The binder covers a patch of N(6)-L-threonylcarbamoyladenine synthase where helices rich in leucine meet the edge of a strand, with loops and charged side chains around the rim.

The target's sequence: MSVILHIETATELCSVAVSQDAAIIFQTDNLQKDNKDSEPQAKKGTNHASALGVMVDEALSFTDNHAIPFDAVAVSSGPGSYTGLRIGVSMAKGIAYGRGLKLLSVPTLKVLCTPVLLVHDDLPEEALLCPMLDARRMEVYAALYTRALKAVEDVAPVVVDEHTFEQYLNERPIYFFGNGAEKCKQVIKHPNAHFLEGVPLLAKYMSPLAERKFLTEDFEDVAYFEPNYLKEFQATKPKNLL

The starting design, a 74-residue minibinder: MKKKTEEERIKEFSELLKEILKDFKEFLKNNPGASKEEIVAFLEEKFEKLKKKGFKSMAHFLFHQFVDLVRKLR

Modelled complex:
């Protein structure tokens, strides 16, 4: 039996979920419910730290009130929002330390692939998945994965233009999704490029990979674990700190 | 419509995965001397059930993840 708290904060969309033997028994997020946009969006007016604190308190209260002790905390490790990852990882480390739990990490771009794999049963055998998170300007954080989530191109910042991944697009279909995919849709016109809309990055989609990591005892060191920032943090000049 | 179907899919998938994980743990406990081939055959059978329930992409993904696990443990 495995009871895992999942924390996902790599984007503006913040979420927490609890799984018991892979089954989701609690979930909460800051997803805008009335959104008619094609992409999931976070509610306005809340910051990550405040929203995450409430969500974690709700999850811990749920399990404590049902006498369900946790075995592990799983955190989406990046890449993504520097501030969001820092808050999420700090929260996960604090809970793991304070309750004596195991710490698991799940690569954020693989979490983003999970809802695609759940929904799309008709992906061609040769298809590649390209999860994308916005990294400012014309950059995204992206990887190329097989349907088994094996890396064909490792996670990296990518400057997007009309030739991005063209060598792969010439040979096989690629499915692009995530909050970085909208800007790529503007410039990538290849007939093998497919753009999936509405793919949410949520903590509940961490469960399959987190369960696998728990089963293999693939634990992080609570003291030294850090998010995958990919880009070096560039400190804003003091008079530009606003 | 899409949201309702996706939510129902996630719930169904989660329950099937819970059952598979339970059966796998019991198999390993009851068969400590099972060969890699026997364990892979067990996993194939369990994930074939998931595929027949309309989770072909997830079944493919998870089967390969668990086969890699078997190679590390045994």

The binder's first helix runs past the target's Ala23, Leu118 and Tyr205. Its third helix begins beside the target's Asp121 and crosses Leu117 and Ala148 toward Arg212.

All structures and binding changes here come from a structure prediction model, not from measurement. Each variant makes substitutions in the binder and is compared with the working design, the best sequence so far.

Incorporating leucine 17 to phenylalanine, serine 57 to tyrosine, histidine 60 to arginine and phenylalanine 61 to glutamate is predicted to reduce affinity sharply. No reliable complex emerges, so the new contacts are unknown. The binder's Phe61 had rested against the target's Leu117, Ala148, Leu149 and Leu209. A charge would suit that greasy site poorly, though any of the substitutions could be responsible.

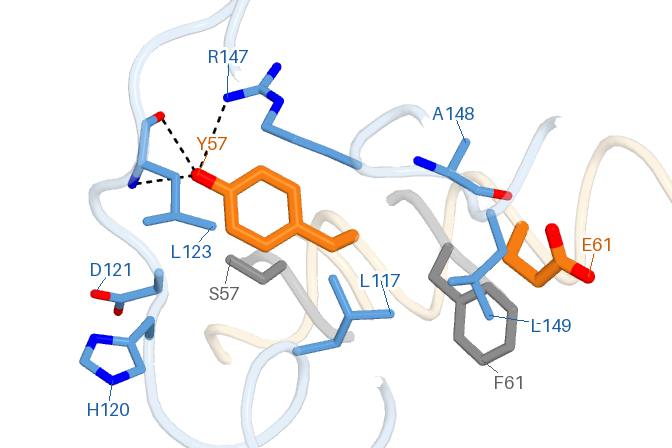
Serine 57 to tyrosine and phenylalanine 61 to glutamate near the target's Leu117, Asp121 and Leu149, with old side chains gray, new ones orange and target residues blue. Dashes in these pictures mark polar contacts in a single prediction; the text follows the consensus of the predictions, so the two can differ.

Next come leucine 62 to isoleucine and aspartate 68 to serine, a pair modeled as far looser than the working design. The new Ser68 hydrogen-bonds to the target's Arg212, and position 62 still only grazes the target's Pro208. Elsewhere, the binder's Arg9 loses its salt bridge to the target's Asp121, and the binder's Phe13 leaves Pro208. These shifts don't clearly explain so large a drop.

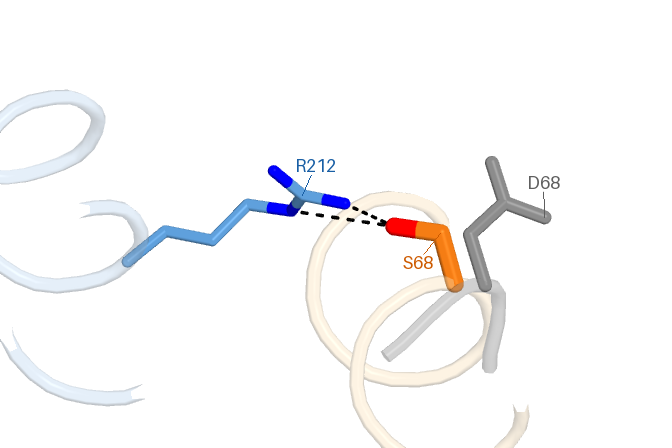
Aspartate 68 to serine beside the target's Arg212.

Changing leucine 17 to alanine and glycine 54 to tyrosine renders the binder much less potent in the prediction. Its Leu17 had packed against the target's Ala22 and Pro208, whereas alanine scarcely reaches Ala22. The new tyrosine finds no lasting partner, and the neighboring binder residue Phe55 slips off the target's Leu118. Lost hydrophobic packing is a plausible cause.

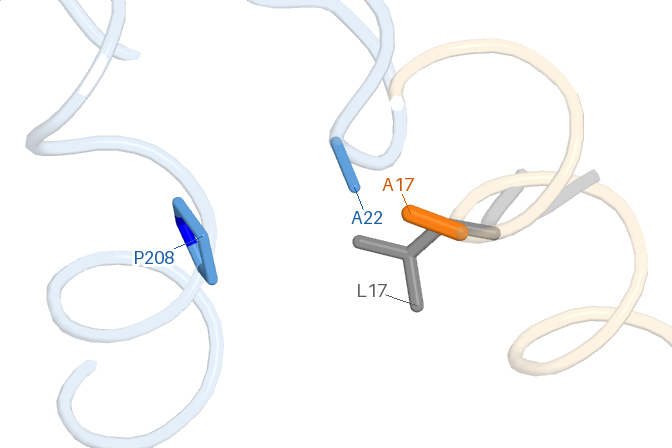
Leucine 17 to alanine near the target's Ala22 and Pro208.

Taken together, arginine 9 to valine, lysine 18 to asparagine, serine 57 to valine and phenylalanine 61 to methionine appear to disfavor modeled binding. The new Met61 keeps the ring's partners, and Asn18 hydrogen-bonds to the backbone of the target's Asp21. But the valines cannot make polar bonds with their side chains: position 9 gives up the target's Asp121 and Leu118 backbone, and position 57 the target's His120 backbone. Those losses may contribute.

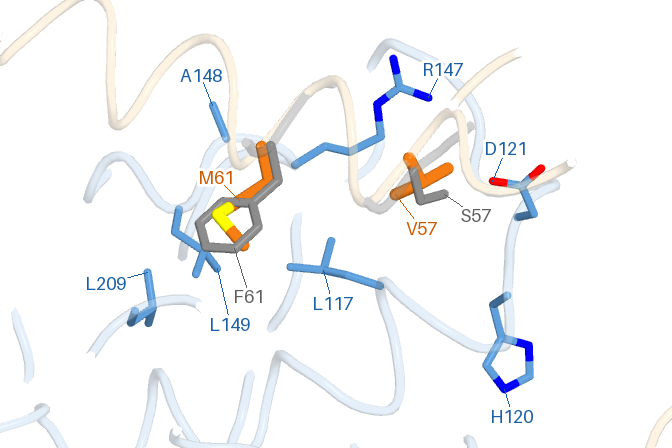
Phenylalanine 61 to methionine and serine 57 to valine among the target's Leu117, His120, Leu149 and Leu209.

The modeled complex suggests that lysine 3 to glutamine with lysine 18 to tyrosine loosens binding greatly. Binder position 3 has no stable contact either way, and the tyrosine lies against the target's Asp21 as the lysine did. Removing a positive charge near that aspartate might matter, but the contacts offer no real explanation.

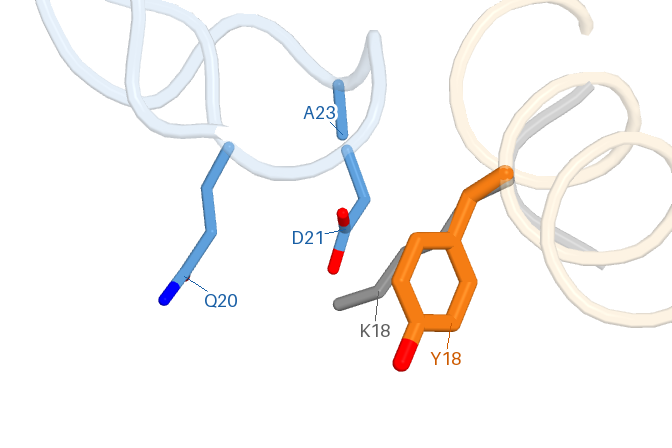
Lysine 18 to tyrosine near the target's Gln20, Asp21 and Ala23.

Once serine 14 to asparagine, phenylalanine 24 to methionine, histidine 64 to asparagine and glutamine 65 to glutamate are in the sequence, predicted affinity is far lower. The binder's Glu65 forms salt bridges with the target's Lys150 and Arg212, but abandons the glutamine's hydrogen bond to the target's Ala148 backbone and packing on Leu209. The new Asn14 only brushes the target's strand, Asn64 stays on its Ala148, and Met24 makes no lasting contact. Added salt bridges do not guarantee a better prediction.

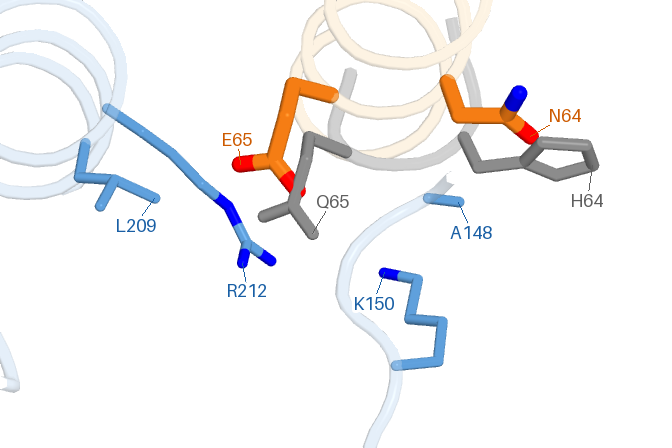
Glutamine 65 to glutamate and histidine 64 to asparagine near the target's Ala148, Lys150, Leu209 and Arg212.

Incorporating serine 14 to methionine and methionine 58 to tyrosine is expected to reduce affinity. Binder position 14 loses its packing on the target's Ala23. The new Tyr58 keeps the target's Thr114, Leu117 and Leu118 but not Pro208, while the binder's Arg9 loses its polar bonds. The bulky ring may be nudging the first helix out of place.

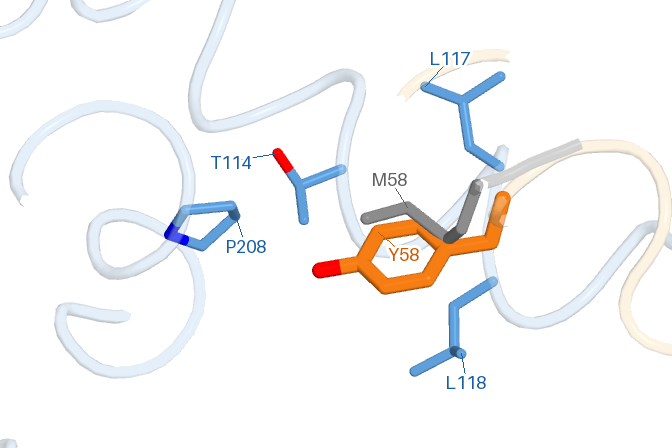
Methionine 58 to tyrosine among the target's Thr114, Leu117, Leu118 and Pro208.

With phenylalanine 13 to tryptophan and serine 57 to valine, predicted binding is probably indistinguishable from the working design's. The tryptophan keeps the target's Leu118 but loses Pro208. The valine again trades a hydrogen bond to the target's His120 for packing on Asp121 and Leu123. It seems tolerable here, so the earlier drop involving it may lie with its companions.

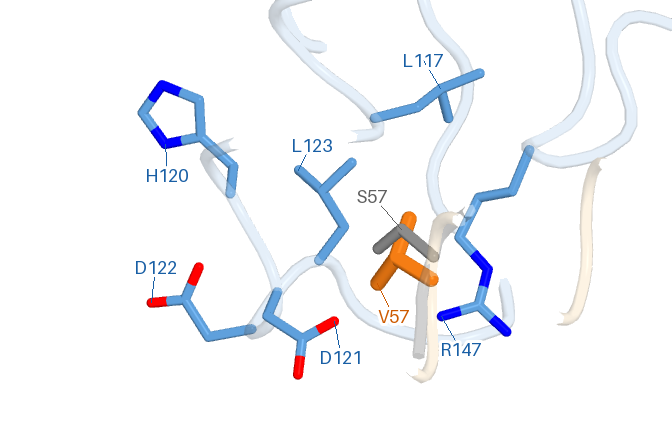
Serine 57 to valine near the target's Leu117, His120, Asp121 and Leu123.

Changing histidine 60 to tyrosine and aspartate 68 to glutamate renders the binder more potent in the model, and this becomes the working design. The tyrosine packs on the target's Arg147 and Ala148, as the histidine did, perhaps covering them better with its larger ring. The longer acid just reaches the target's Lys150. The contacts change too little to say which helps.

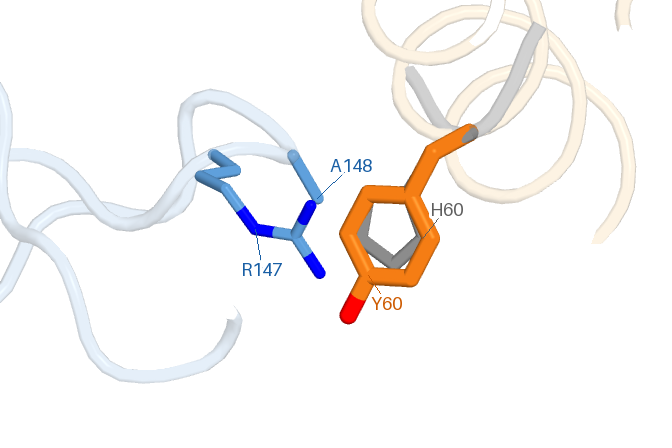
Histidine 60 to tyrosine beside the target's Arg147 and Ala148.

As a set, serine 14 to asparagine, leucine 21 to valine, methionine 58 to isoleucine and leucine 69 to isoleucine appear to favor computed binding, and all are carried forward. This time the binder's Asn14 hydrogen-bonds to the backbone of the target's Ile24, a natural match of amide to strand edge. Its Val21 adds packing on the target's Asp21, and its Ile69 on the target's Leu215. The new Ile58 gives up the target's Thr114 and Pro208 but keeps Leu118 and bonds backbone to backbone with Leu117. Asparagine 14 also featured in a much poorer variant, so its value may depend on context.

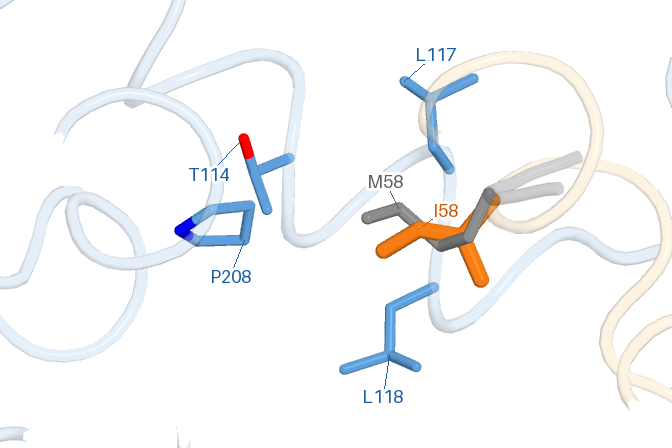
Methionine 58 to isoleucine among the target's Thr114, Leu117, Leu118 and Pro208.

The modeled complex suggests that glutamate 6 to leucine, glycine 54 to tyrosine, serine 57 to leucine and tyrosine 60 to tryptophan loosen binding drastically. The binder has no dependable placement to inspect. Its Ser57 had nestled against the backbone of the target's His120 and Asp121, where leucine may be too bulky. Tyrosine 54 is also suspect, having now appeared in two large drops.

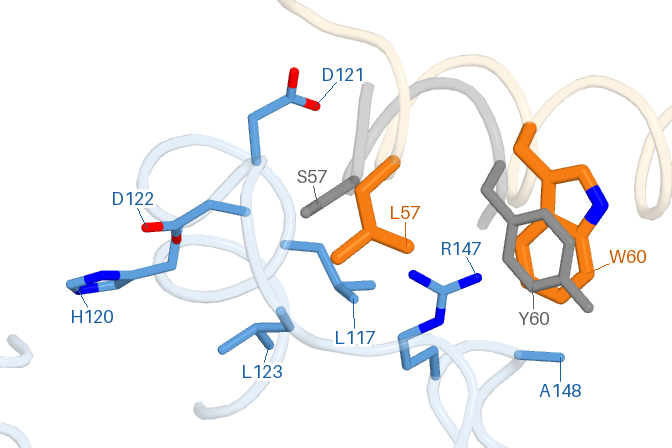
Serine 57 to leucine and tyrosine 60 to tryptophan near the target's His120, Asp121, Arg147 and Ala148.

Once arginine 9 to leucine and lysine 18 to threonine are in the sequence, expected affinity is lower. The arginine had reached the target's Asp121 and the backbone of Leu118, while the leucine holds on to nothing. The threonine hardly meets the target's Ala23, where the lysine had packed. Both positions may need reach.

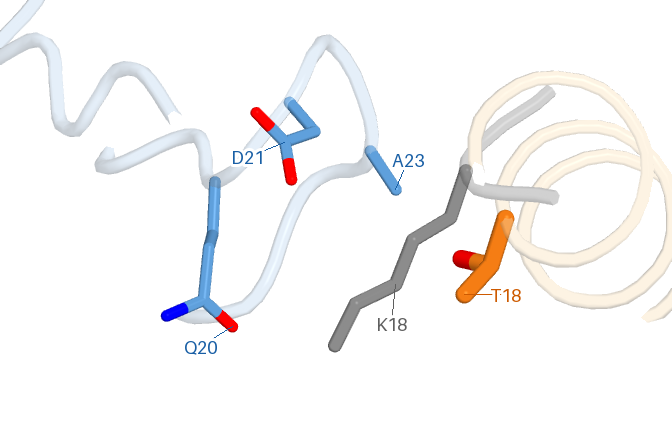
Lysine 18 to threonine near the target's Gln20, Asp21 and Ala23.

Incorporating isoleucine 10 to phenylalanine and serine 57 to asparagine is predicted to boost affinity, giving a new working design. The isoleucine had packed only on the target's Leu118, while the ring also spans Ile24, Lys204 and Tyr205. The asparagine keeps the serine's bonds and adds hydrogen bonds to the target's Arg147 and Asp121 backbone, as a compact amide can. Either substitution could drive the gain. The binder's Arg9 loses its salt bridge, suggesting that this bond is dispensable.

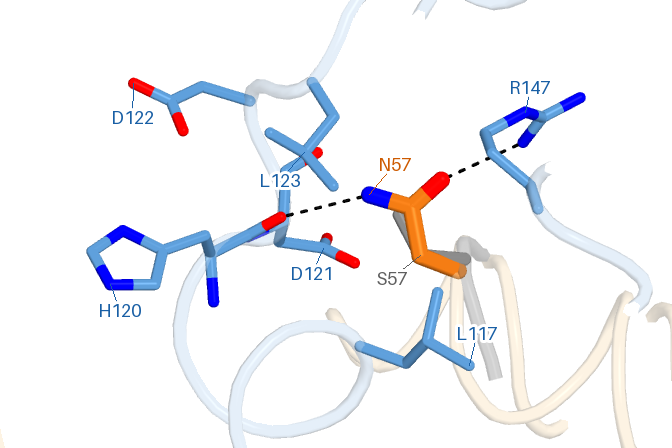
Serine 57 to asparagine among the target's His120, Asp121, Leu123 and Arg147.

Next are leucine 50 to methionine and lysine 52 to glutamate, computed to bind about as well as the working design, which stays. Both sit in the binder's second helix, without lasting target contact before or after, which probably explains why even a charge reversal passes unnoticed.

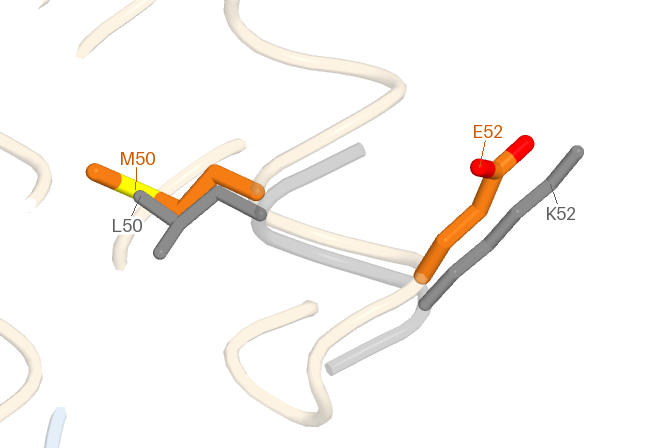
Leucine 50 to methionine and lysine 52 to glutamate, with no target residue close enough to be drawn.

Changing phenylalanine 55 to isoleucine and leucine 62 to glutamine renders the binder neither more nor less potent in the prediction, and neither is kept. In the binder's loop, position 55 leaves the target's Leu118 and makes a backbone hydrogen bond to Asp121. The glutamine packs on the target's Pro208 as the leucine did. Small gains and losses may cancel.

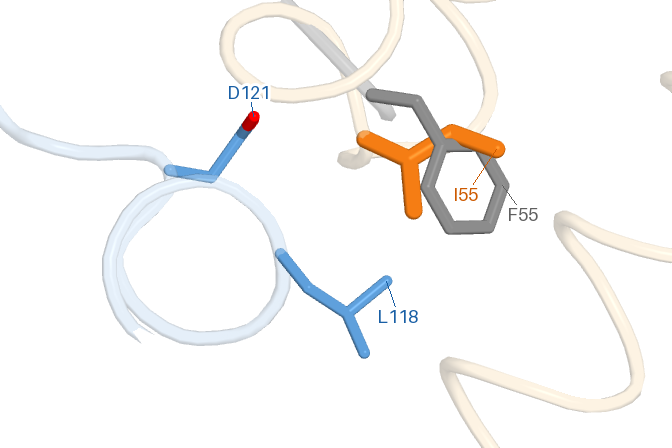
Phenylalanine 55 to isoleucine near the target's Leu118 and Asp121.

Taken as a pair, lysine 18 to threonine and isoleucine 58 to proline appear to disfavor modeled binding. The threonine again falls short of packing on the target's Ala23. Proline still touches the target's Leu117 and Leu118, but it has no backbone NH, and the hydrogen bond to Leu117 disappears. Either loss could account for the decline.

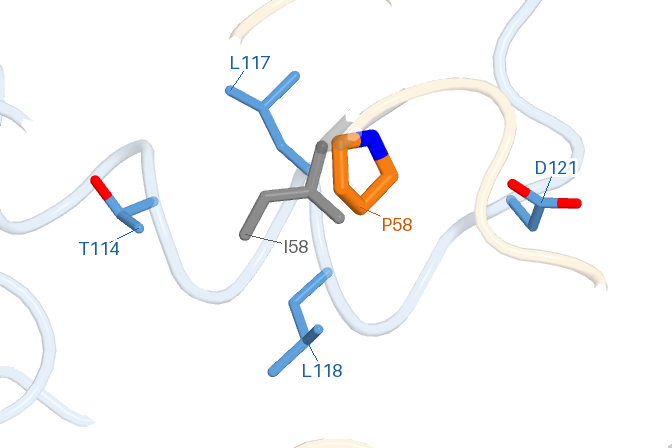
Isoleucine 58 to proline among the target's Thr114, Leu117, Leu118 and Asp121.

The best design overall is the one that introduced Phe10 and Asn57, and it also carries Asn14, Val21, Ile58, Tyr60, Glu68 and Ile69. It is predicted to bind far better than the start, with a confidently modeled interface.

Its sequence: MKKKTEEERFKEFNELLKEIVKDFKEFLKNNPGASKEEIVAFLEEKFEKLKKKGFKNIAYFLFHQFVEIVRKLR

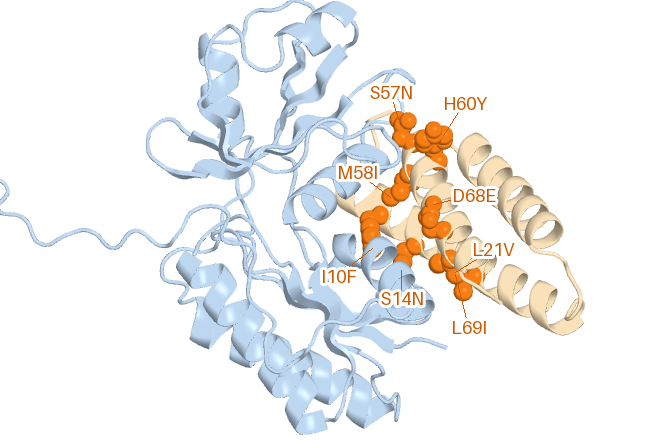
The whole final complex, with the target pale blue, the binder pale orange and side chains that differ from the start as orange spheres.

Since every variant combines substitutions, the lessons for single positions are inferences. The predictions favor a hydrophobic center over the target's Leu117, Leu118 and Leu149, supplied by the binder's Phe10, Phe13, Ile58 and Phe61, with Leu17 on the target's Ala22 and Ile69 on its Leu215. Around that center they favor compact amides that bond to exposed backbone: the binder's Asn14 at the target's Ile24, and its Asn57 at the target's His120 and Asp121. On the rim, they favor the binder's Tyr60 against the target's Arg147, its Gln65 and Glu68 by the target's Arg212, and the long, basic Arg9 and Lys18, whose replacement always accompanied a poorer prediction.

The same predictions argue against a negative charge at binder position 61 or 65, leucine or tyrosine at 57, tyrosine at 54, tyrosine or proline at 58, and shrinking Leu17 to alanine.